Biochemist: Which surface does this 90-residue minibinder cover? Its target is a peptidoglycan endopeptidase from Sphingomonadaceae, possibly just one domain.

Target sequence: MTNPFVDRARALVGTRFRPQGRSPETGLDCVGLALAVFGIRANAVRRDYRLRGAHGQELSREVLRFFRRVGKVAAAPGDLVISSVALDQLHLSIISDGAFVHADGRIGRVVETPGTPSWPCEGVYRRRVRGES

Starting binder: NHGVEIFVFLRKYTAEETLFEVIIKAKSLEEAKEASRNIVRRLAENPPKFPDLQIDLGAVEPAGDGFKLDVWVFGGLLTEKEVEEIMEII

The two are predicted to dock like this:
């Protein structure tokens, strides 16, 4: 597998989970993991992002600044999946090879999970490449 | 299963989580990482038939003269048969 986003996501497995964490050295939450994998500077997004309540709408708008939406059936390694893990709570995962990588607060670490995210899918997104409008 | 020796130990066994410690007798980190990727593929292709289970793999890390990989299972207390099934897939 030569997908750079898969490679970056896998390299971050084992990183400490930290609520609102934005640095691999001190810890990541699911947003921080996505920023690190996709090369998005932490100061390009809101620092106090919450994945609950009305903040989910704001996250979706921010995602479209850096990603294009793709169809769920077209999901591929390296894509970002946004899932609904509760009525008002979102979770971000990166598709790897037959699996996904995500920051797991229960384990306290970034982990790789075989299969596809089991939570309802809110959307699948692909990182915009240079020269793509 | 994949050309390197693997040993699986049950390290924690509770209703809140089951933790398997996988010892990978590989000669390099890259070989051990490939073994981990193969474990991911086997689990993806042969999912345990238990609703609401989530199986999570950590990083491959040096351990003794080989490597270790932690595998967590969440979703309730596993039966002995379920533990055996997961160990065989790994």
């Amino acid at each position: 597998m030569t997908n750079p986003f898969v490679d970056r996501a896998r390299a971050l497995v084992g990183t400490r989970f930290r609520p609102q964490g934005r640095s691999p050295e001190t810890g990541l939450d699911c947003v921080g993991l996505a920023l690190a994998v996709f090369g998005i500077r932490a100061n390009a997004v809101r620092r106090d992002y919450r994945l609950r309540g009305a903040h989910g709408q704001e996250l979706s708008r921010e995602v479209l600044r850096f990603f294009r939406r793709v169809g769920k059936v077209a999901a591929a390694p390296g894509d970002l999946v946004i899932s609904s893990v509760a009525l008002d709570q979102l979770h971000l995962s990166i598709i790897s090879d037959g699996a996904f990588v995500h920051a797991d607060g229960r384990i306290g670490r970034v982990v790789e999970t075989p299969g596809t995210p089991s939570w309802p899918c809110e959307g699948v997104y692909r990182r915009r490449v240079r020269g793509e409008s | 299963n994949h050309g390197v020796e693997i040993f699986v130990f049950l390290r924690k066994y509770t209703a809140e989580e089951t933790l398997f410690e996988v010892i990978i007798k590989a000669k390099s980190l890259e070989e051990a990482k490939e073994a981990s990727r193969n474990i991911v593929r086997r689990l993806a292709e042969n999912p345990p038939k238990f609703p609401d289970l989530q199986i999570d793999l950590g990083a491959v890390e040096p351990a003794g003269d080989g490597f270790k990989l932690d595998v967590w299972v969440f979703g309730g207390l596993l039966t002995e048969k379920e533990v055996e099934e997961i160990m065989e897939i790994i």

Structural biologist: It covers the target strand running from Val111 to Pro114 and nearby loops bearing Val13, Gly98, Arg106 and Ile107. The binder's third strand pairs with that strand, flanked by its first helix and fifth strand. All structures and outcomes here are computed predictions, not laboratory measurements.

Biochemist: What happens when binder Pro48 goes to His?

Structural biologist: It is predicted to be advantageous, and His48 is carried into the parent sequence. Neither residue keeps a steady hold on the target from this loop, so contacts don't explain the gain.

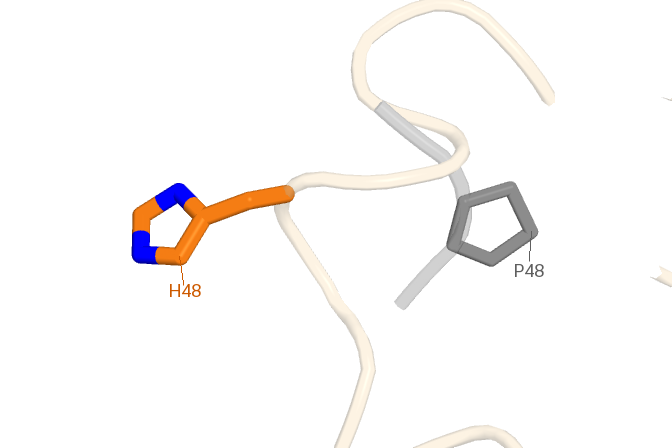
Pro48 to His, with the old side chain gray and the new orange; target residues, blue elsewhere, are too distant to appear. These views use one predicted model apiece and draw its polar contacts as dashes; the description keeps to bonds found in a majority of the models.

Biochemist: And Ala59 to Ile, in another loop?

Structural biologist: The modelled interaction gets much weaker. Alanine rests against target Val13, whereas the isoleucine variant cannot be placed reliably. A branched side chain may need more room than this spot offers.

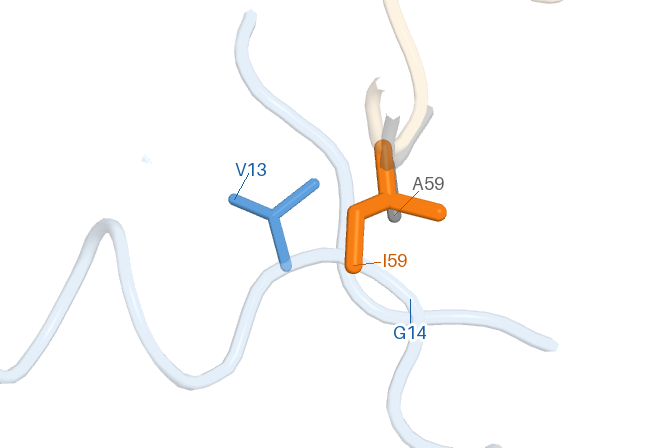
Ala59 to Ile, beside target Val13 and Gly14.

Biochemist: What about Ala44 to Leu, in the first helix?

Structural biologist: That is predicted to be very damaging. Alanine lies against target Gly98, and leucine leaves the binding mode uncertain. Glycine allows a close approach, which extra bulk probably prevents.

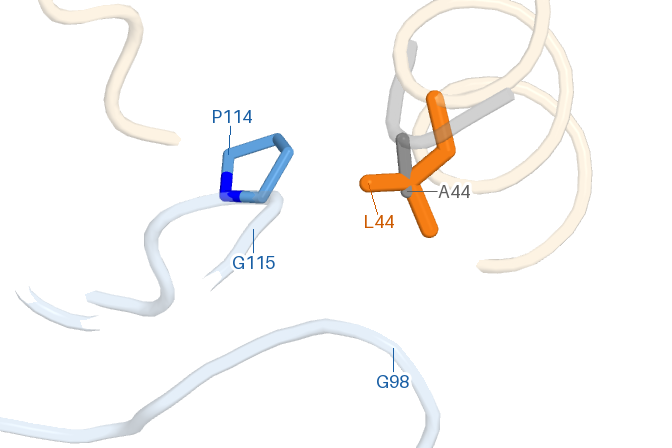
Ala44 to Leu, with target Gly98, Pro114 and Gly115.

Biochemist: Next door, Leu43 to Phe?

Structural biologist: This substitution is predicted to stabilize the complex and joins the parent sequence. Both side chains meet target Pro114, but an aromatic face plausibly fits the proline ring better.

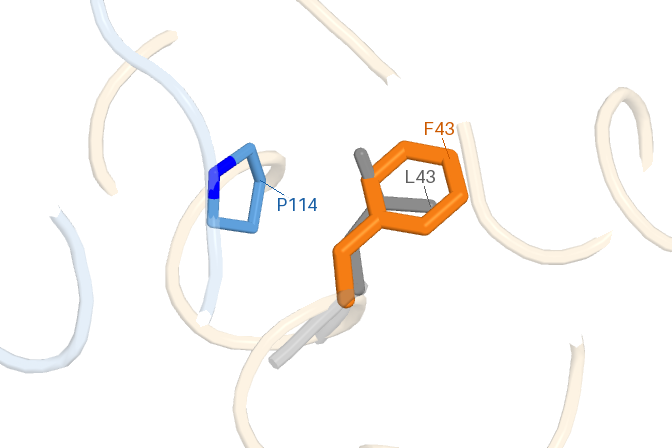
Leu43 to Phe, against target Pro114.

Biochemist: How does Leu57 to Tyr fare, in the third strand?

Structural biologist: It is predicted to destabilize the complex severely. Leucine touches target Pro114 while its backbone hydrogen-bonds to that of target Glu112. Tyrosine gives no dependable arrangement, perhaps because its ring forces the paired strands apart.

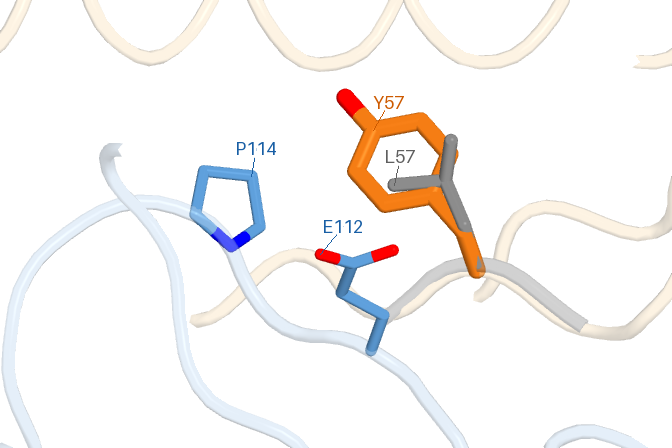
Leu57 to Tyr, near target Glu112 and Pro114.

Biochemist: Suppose Asp56 goes to Asn and Gly66 to Ala together?

Structural biologist: The modelled interaction gets stronger, and both are kept. Asparagine preserves aspartate's contacts with target Ile107 and Val111 and its hydrogen bond to Thr113, without placing a negative charge near target Asp104. Binder Gln54 also gains a hydrogen bond to target Arg106. Position 66, in the fifth strand, has no lasting target contact either way. Relief of repulsion is a reasonable explanation, but neither substitution is isolated.

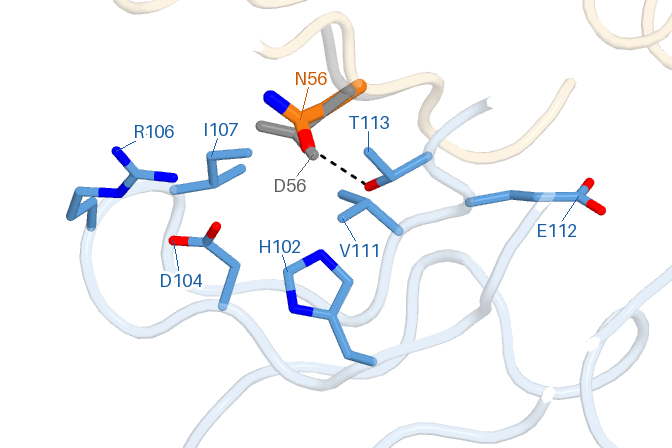
Asp56 to Asn, among target Asp104, Arg106, Ile107, Val111 and Thr113.

Biochemist: Then Asn56 to Thr?

Structural biologist: That is predicted to be damaging. Threonine keeps the same partners, but binder Trp72 loses target Val111, and binder Arg37 comes near the like-charged target Arg10. Being neutral and polar is apparently not enough; shape may matter too.

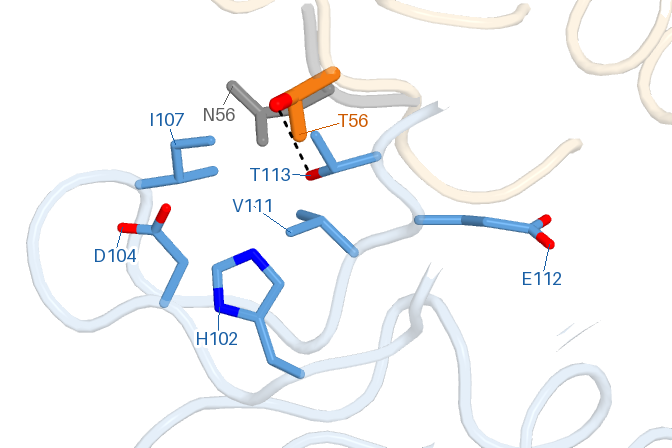
Asn56 to Thr, with target Asp104, Ile107, Val111 and Thr113.

Biochemist: What of its strand neighbor, Ile55 to Met?

Structural biologist: It is predicted to be tolerated, with no clear gain, so isoleucine stays. Isoleucine only grazes target Glu112, Thr113 and Pro114; methionine makes fuller contact with the proline, to little effect.

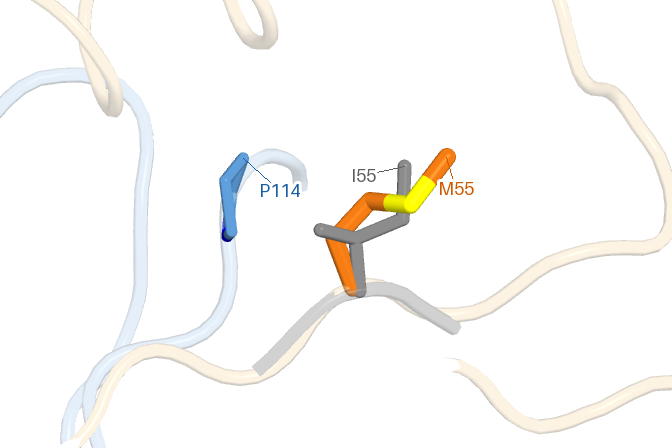
Ile55 to Met, beside target Pro114.

Biochemist: Back in the helix, Val40 to Ile?

Structural biologist: The modelled interaction is essentially unchanged. In the parent sequence, valine leans on target Glu112. Isoleucine reaches Pro114 as well, while binder Arg37 approaches target Arg10. The extra carbon seems to fit without helping, and valine remains.

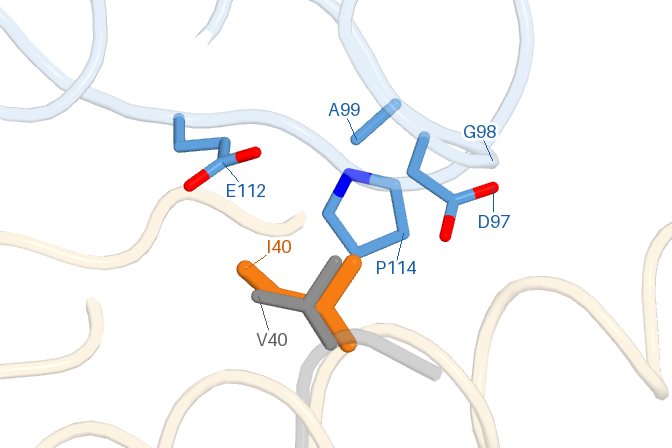
Val40 to Ile, near target Ala99, Glu112 and Pro114.

Biochemist: And Val40 to Pro?

Structural biologist: The complex is predicted to be strongly destabilized. Valine's contact with target Glu112 gives way to glancing ones with Gly98, Ala99, Glu112 and Pro114. Proline also lacks a backbone amide hydrogen, so it may distort the helix.

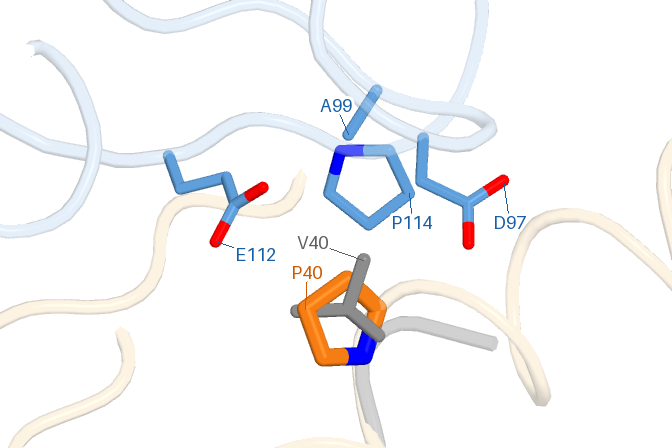
Val40 to Pro, facing target Ala99, Glu112 and Pro114.

Biochemist: In the fifth strand, Phe74 to Val?

Structural biologist: The prediction is that it is tolerated, though no better. Phenylalanine covers target Arg106 and Ile107, and valine reaches only Arg106. Elsewhere, binder Val40 picks up target Pro114 and binder Gln54 hydrogen-bonds to target Asp104, which may compensate, although binder Arg37 nears target Arg10.

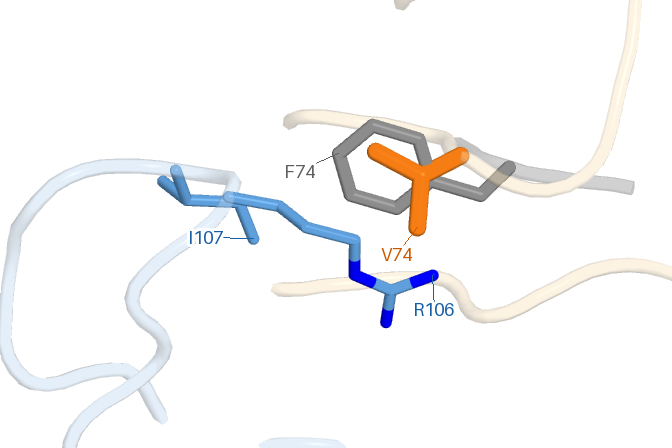
Phe74 to Val, with target Arg106 and Ile107.

Biochemist: What about Phe74 to Ile?

Structural biologist: The modelled interaction holds about level. Isoleucine retains both target Arg106 and Ile107, with the same shifts elsewhere as valine. An aromatic ring appears dispensable, though phenylalanine stays.

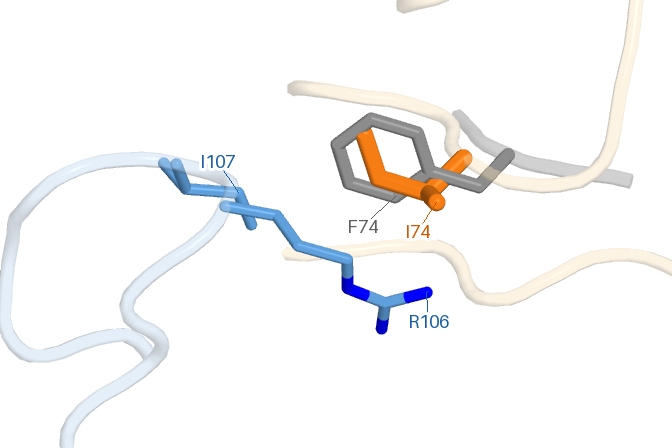
Phe74 to Ile, alongside target Arg106 and Ile107.

Biochemist: Now Val40 to Ala with Phe43 to Leu?

Structural biologist: Together they are predicted to be highly damaging. Alanine gives up target Glu112 and merely brushes Pro114. Leucine still meets that proline, but binder Ala44 loses target Gly98. The helix probably sits less snugly; reversing the earlier gain at 43 may contribute, but the shares are unknown.

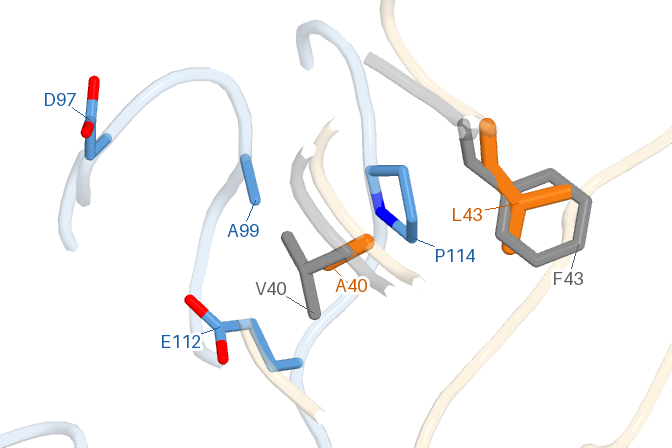
Val40 to Ala and Phe43 to Leu, near target Glu112 and Pro114.

Biochemist: And Val40 to Ala with Leu57 to Met?

Structural biologist: The modelled interaction gets weaker. Methionine maintains leucine's backbone bond to target Glu112 and its contact with Pro114, while alanine again loses Glu112. That points toward the smaller residue at 40, without clearing methionine.

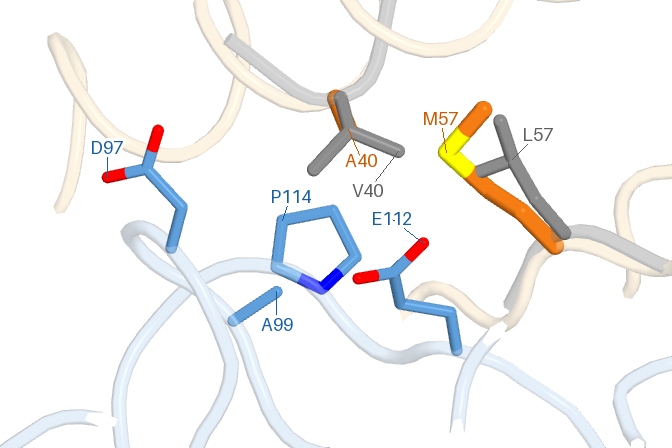
Leu57 to Met and Val40 to Ala, by target Glu112 and Pro114.

Biochemist: How about Val40 to His plus Trp72 to Val?

Structural biologist: This variant is predicted to destabilize the complex greatly. Histidine adds target Ala99 and Pro114 to the Glu112 contact. In the fifth strand, tryptophan spans target Ile107 and Val111, but valine reaches only Ile107. Binder Gln54 also leaves target Thr113. Crowding at 40, lost hydrophobic cover at 72, or both could be responsible.

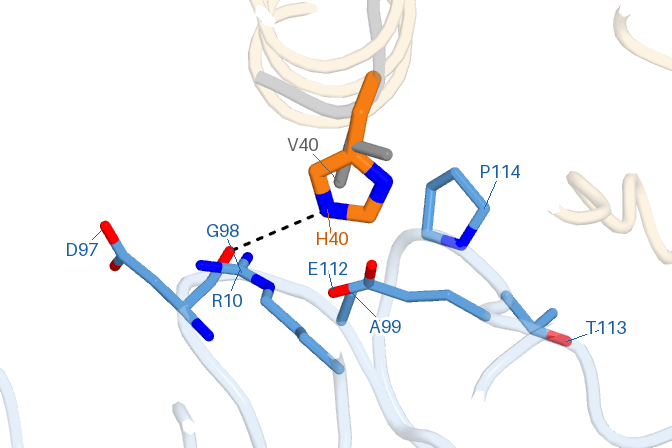
Val40 to His, with target Gly98, Ala99, Glu112 and Pro114.

Biochemist: What does Ile55 to Asn do?

Structural biologist: It is predicted to be damaging. Both residues only skim target Glu112, Thr113 and Pro114, so contacts offer no explanation. Since methionine is tolerated, a hydrophobic residue here may support the binder's own fold.

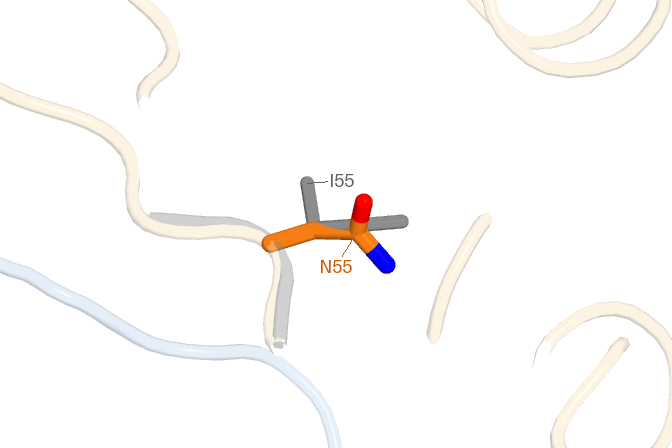
Ile55 to Asn, with no target residue near enough to draw.

Biochemist: And Phe74 to Tyr?

Structural biologist: It is predicted to be tolerated, leaving the parent sequence in place. Tyrosine keeps target Arg106 and Ile107, and binder Trp72 adds target Arg109. The hydroxyl brings no apparent benefit.

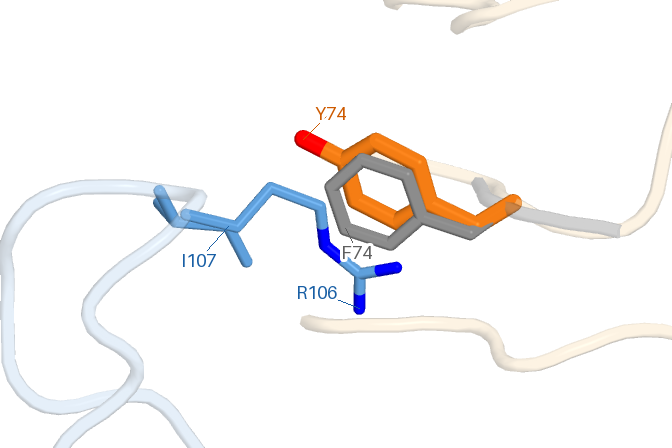
Phe74 to Tyr, next to target Arg106 and Ile107.

Biochemist: What about Ala44 to Trp with Gly58 to Lys?

Structural biologist: The modelled interaction gets far weaker. Tryptophan spreads beyond target Gly98 onto Ala99, Glu112 and Pro114. Loop residue Gly58 scarcely meets target Val13 and Val111, whereas lysine contacts Ala11 and Val13 and hydrogen-bonds to the Ala11 backbone. Yet binder Gln54 loses target Thr113, and binder Trp72 loses target Val111. Added bulk may shift the binder, consistent with leucine at 44, though either substitution could contribute.

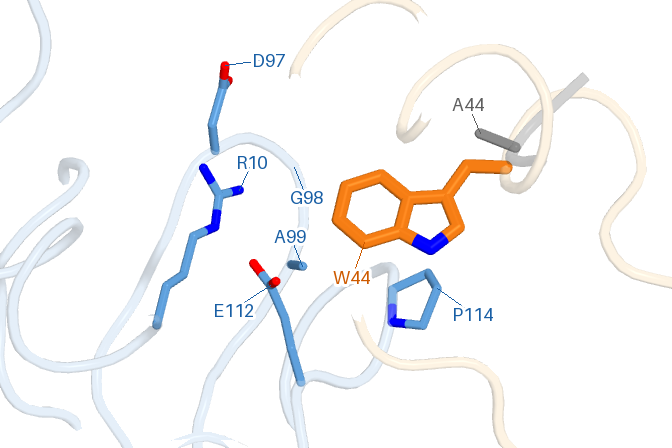
Ala44 to Trp, with target Gly98, Ala99, Glu112 and Pro114.

Biochemist: Which design comes out best overall?

Structural biologist: The one carrying Leu43 to Phe, Pro48 to His, Asp56 to Asn and Gly66 to Ala. Its interface is confidently modelled, and its predicted binding is much better than the starting binder's.

Final binder: NHGVEIFVFLRKYTAEETLFEVIIKAKSLEEAKEASRNIVRRFAENPHKFPDLQINLGAVEPAGDAFKLDVWVFGGLLTEKEVEEIMEII

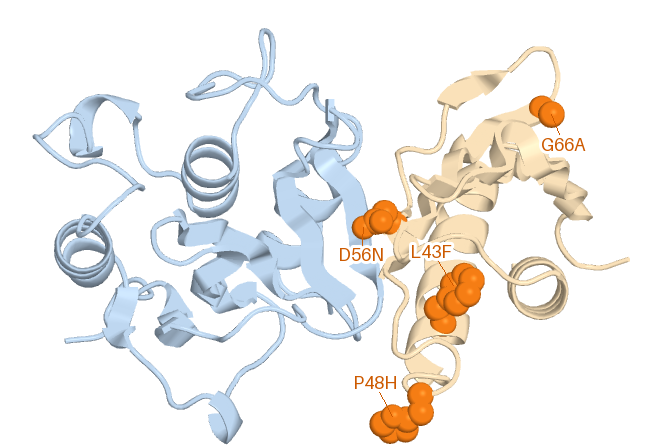
The final complex, with the target pale blue, the binder pale orange and the substituted side chains as orange spheres.

Biochemist: So what does this target want from a binder?

Structural biologist: The predictions favor a closely paired strand, with binder Leu57 bonded to the backbone of target Glu112 and binder Asn56 offering a neutral amide to target Thr113 near Asp104. Binder Gln54 supplies a polar link to target Arg106. The helix does best with valine or isoleucine at 40 against target Glu112, phenylalanine at 43 over target Pro114, and alanine at 44 facing target Gly98.

They also favor alanine at 59 beside target Val13 and a hydrophobic residue at 55. Binder Trp72 is worth retaining over target Ile107 and Val111, though it never changes alone, while 74 accepts aliphatic or aromatic side chains. They argue against added bulk at 44 and 59, tyrosine at 57, proline at 40, and probably alanine at 40 or a negative charge at 56. At this surface, close fit appears to matter more than extra contacts.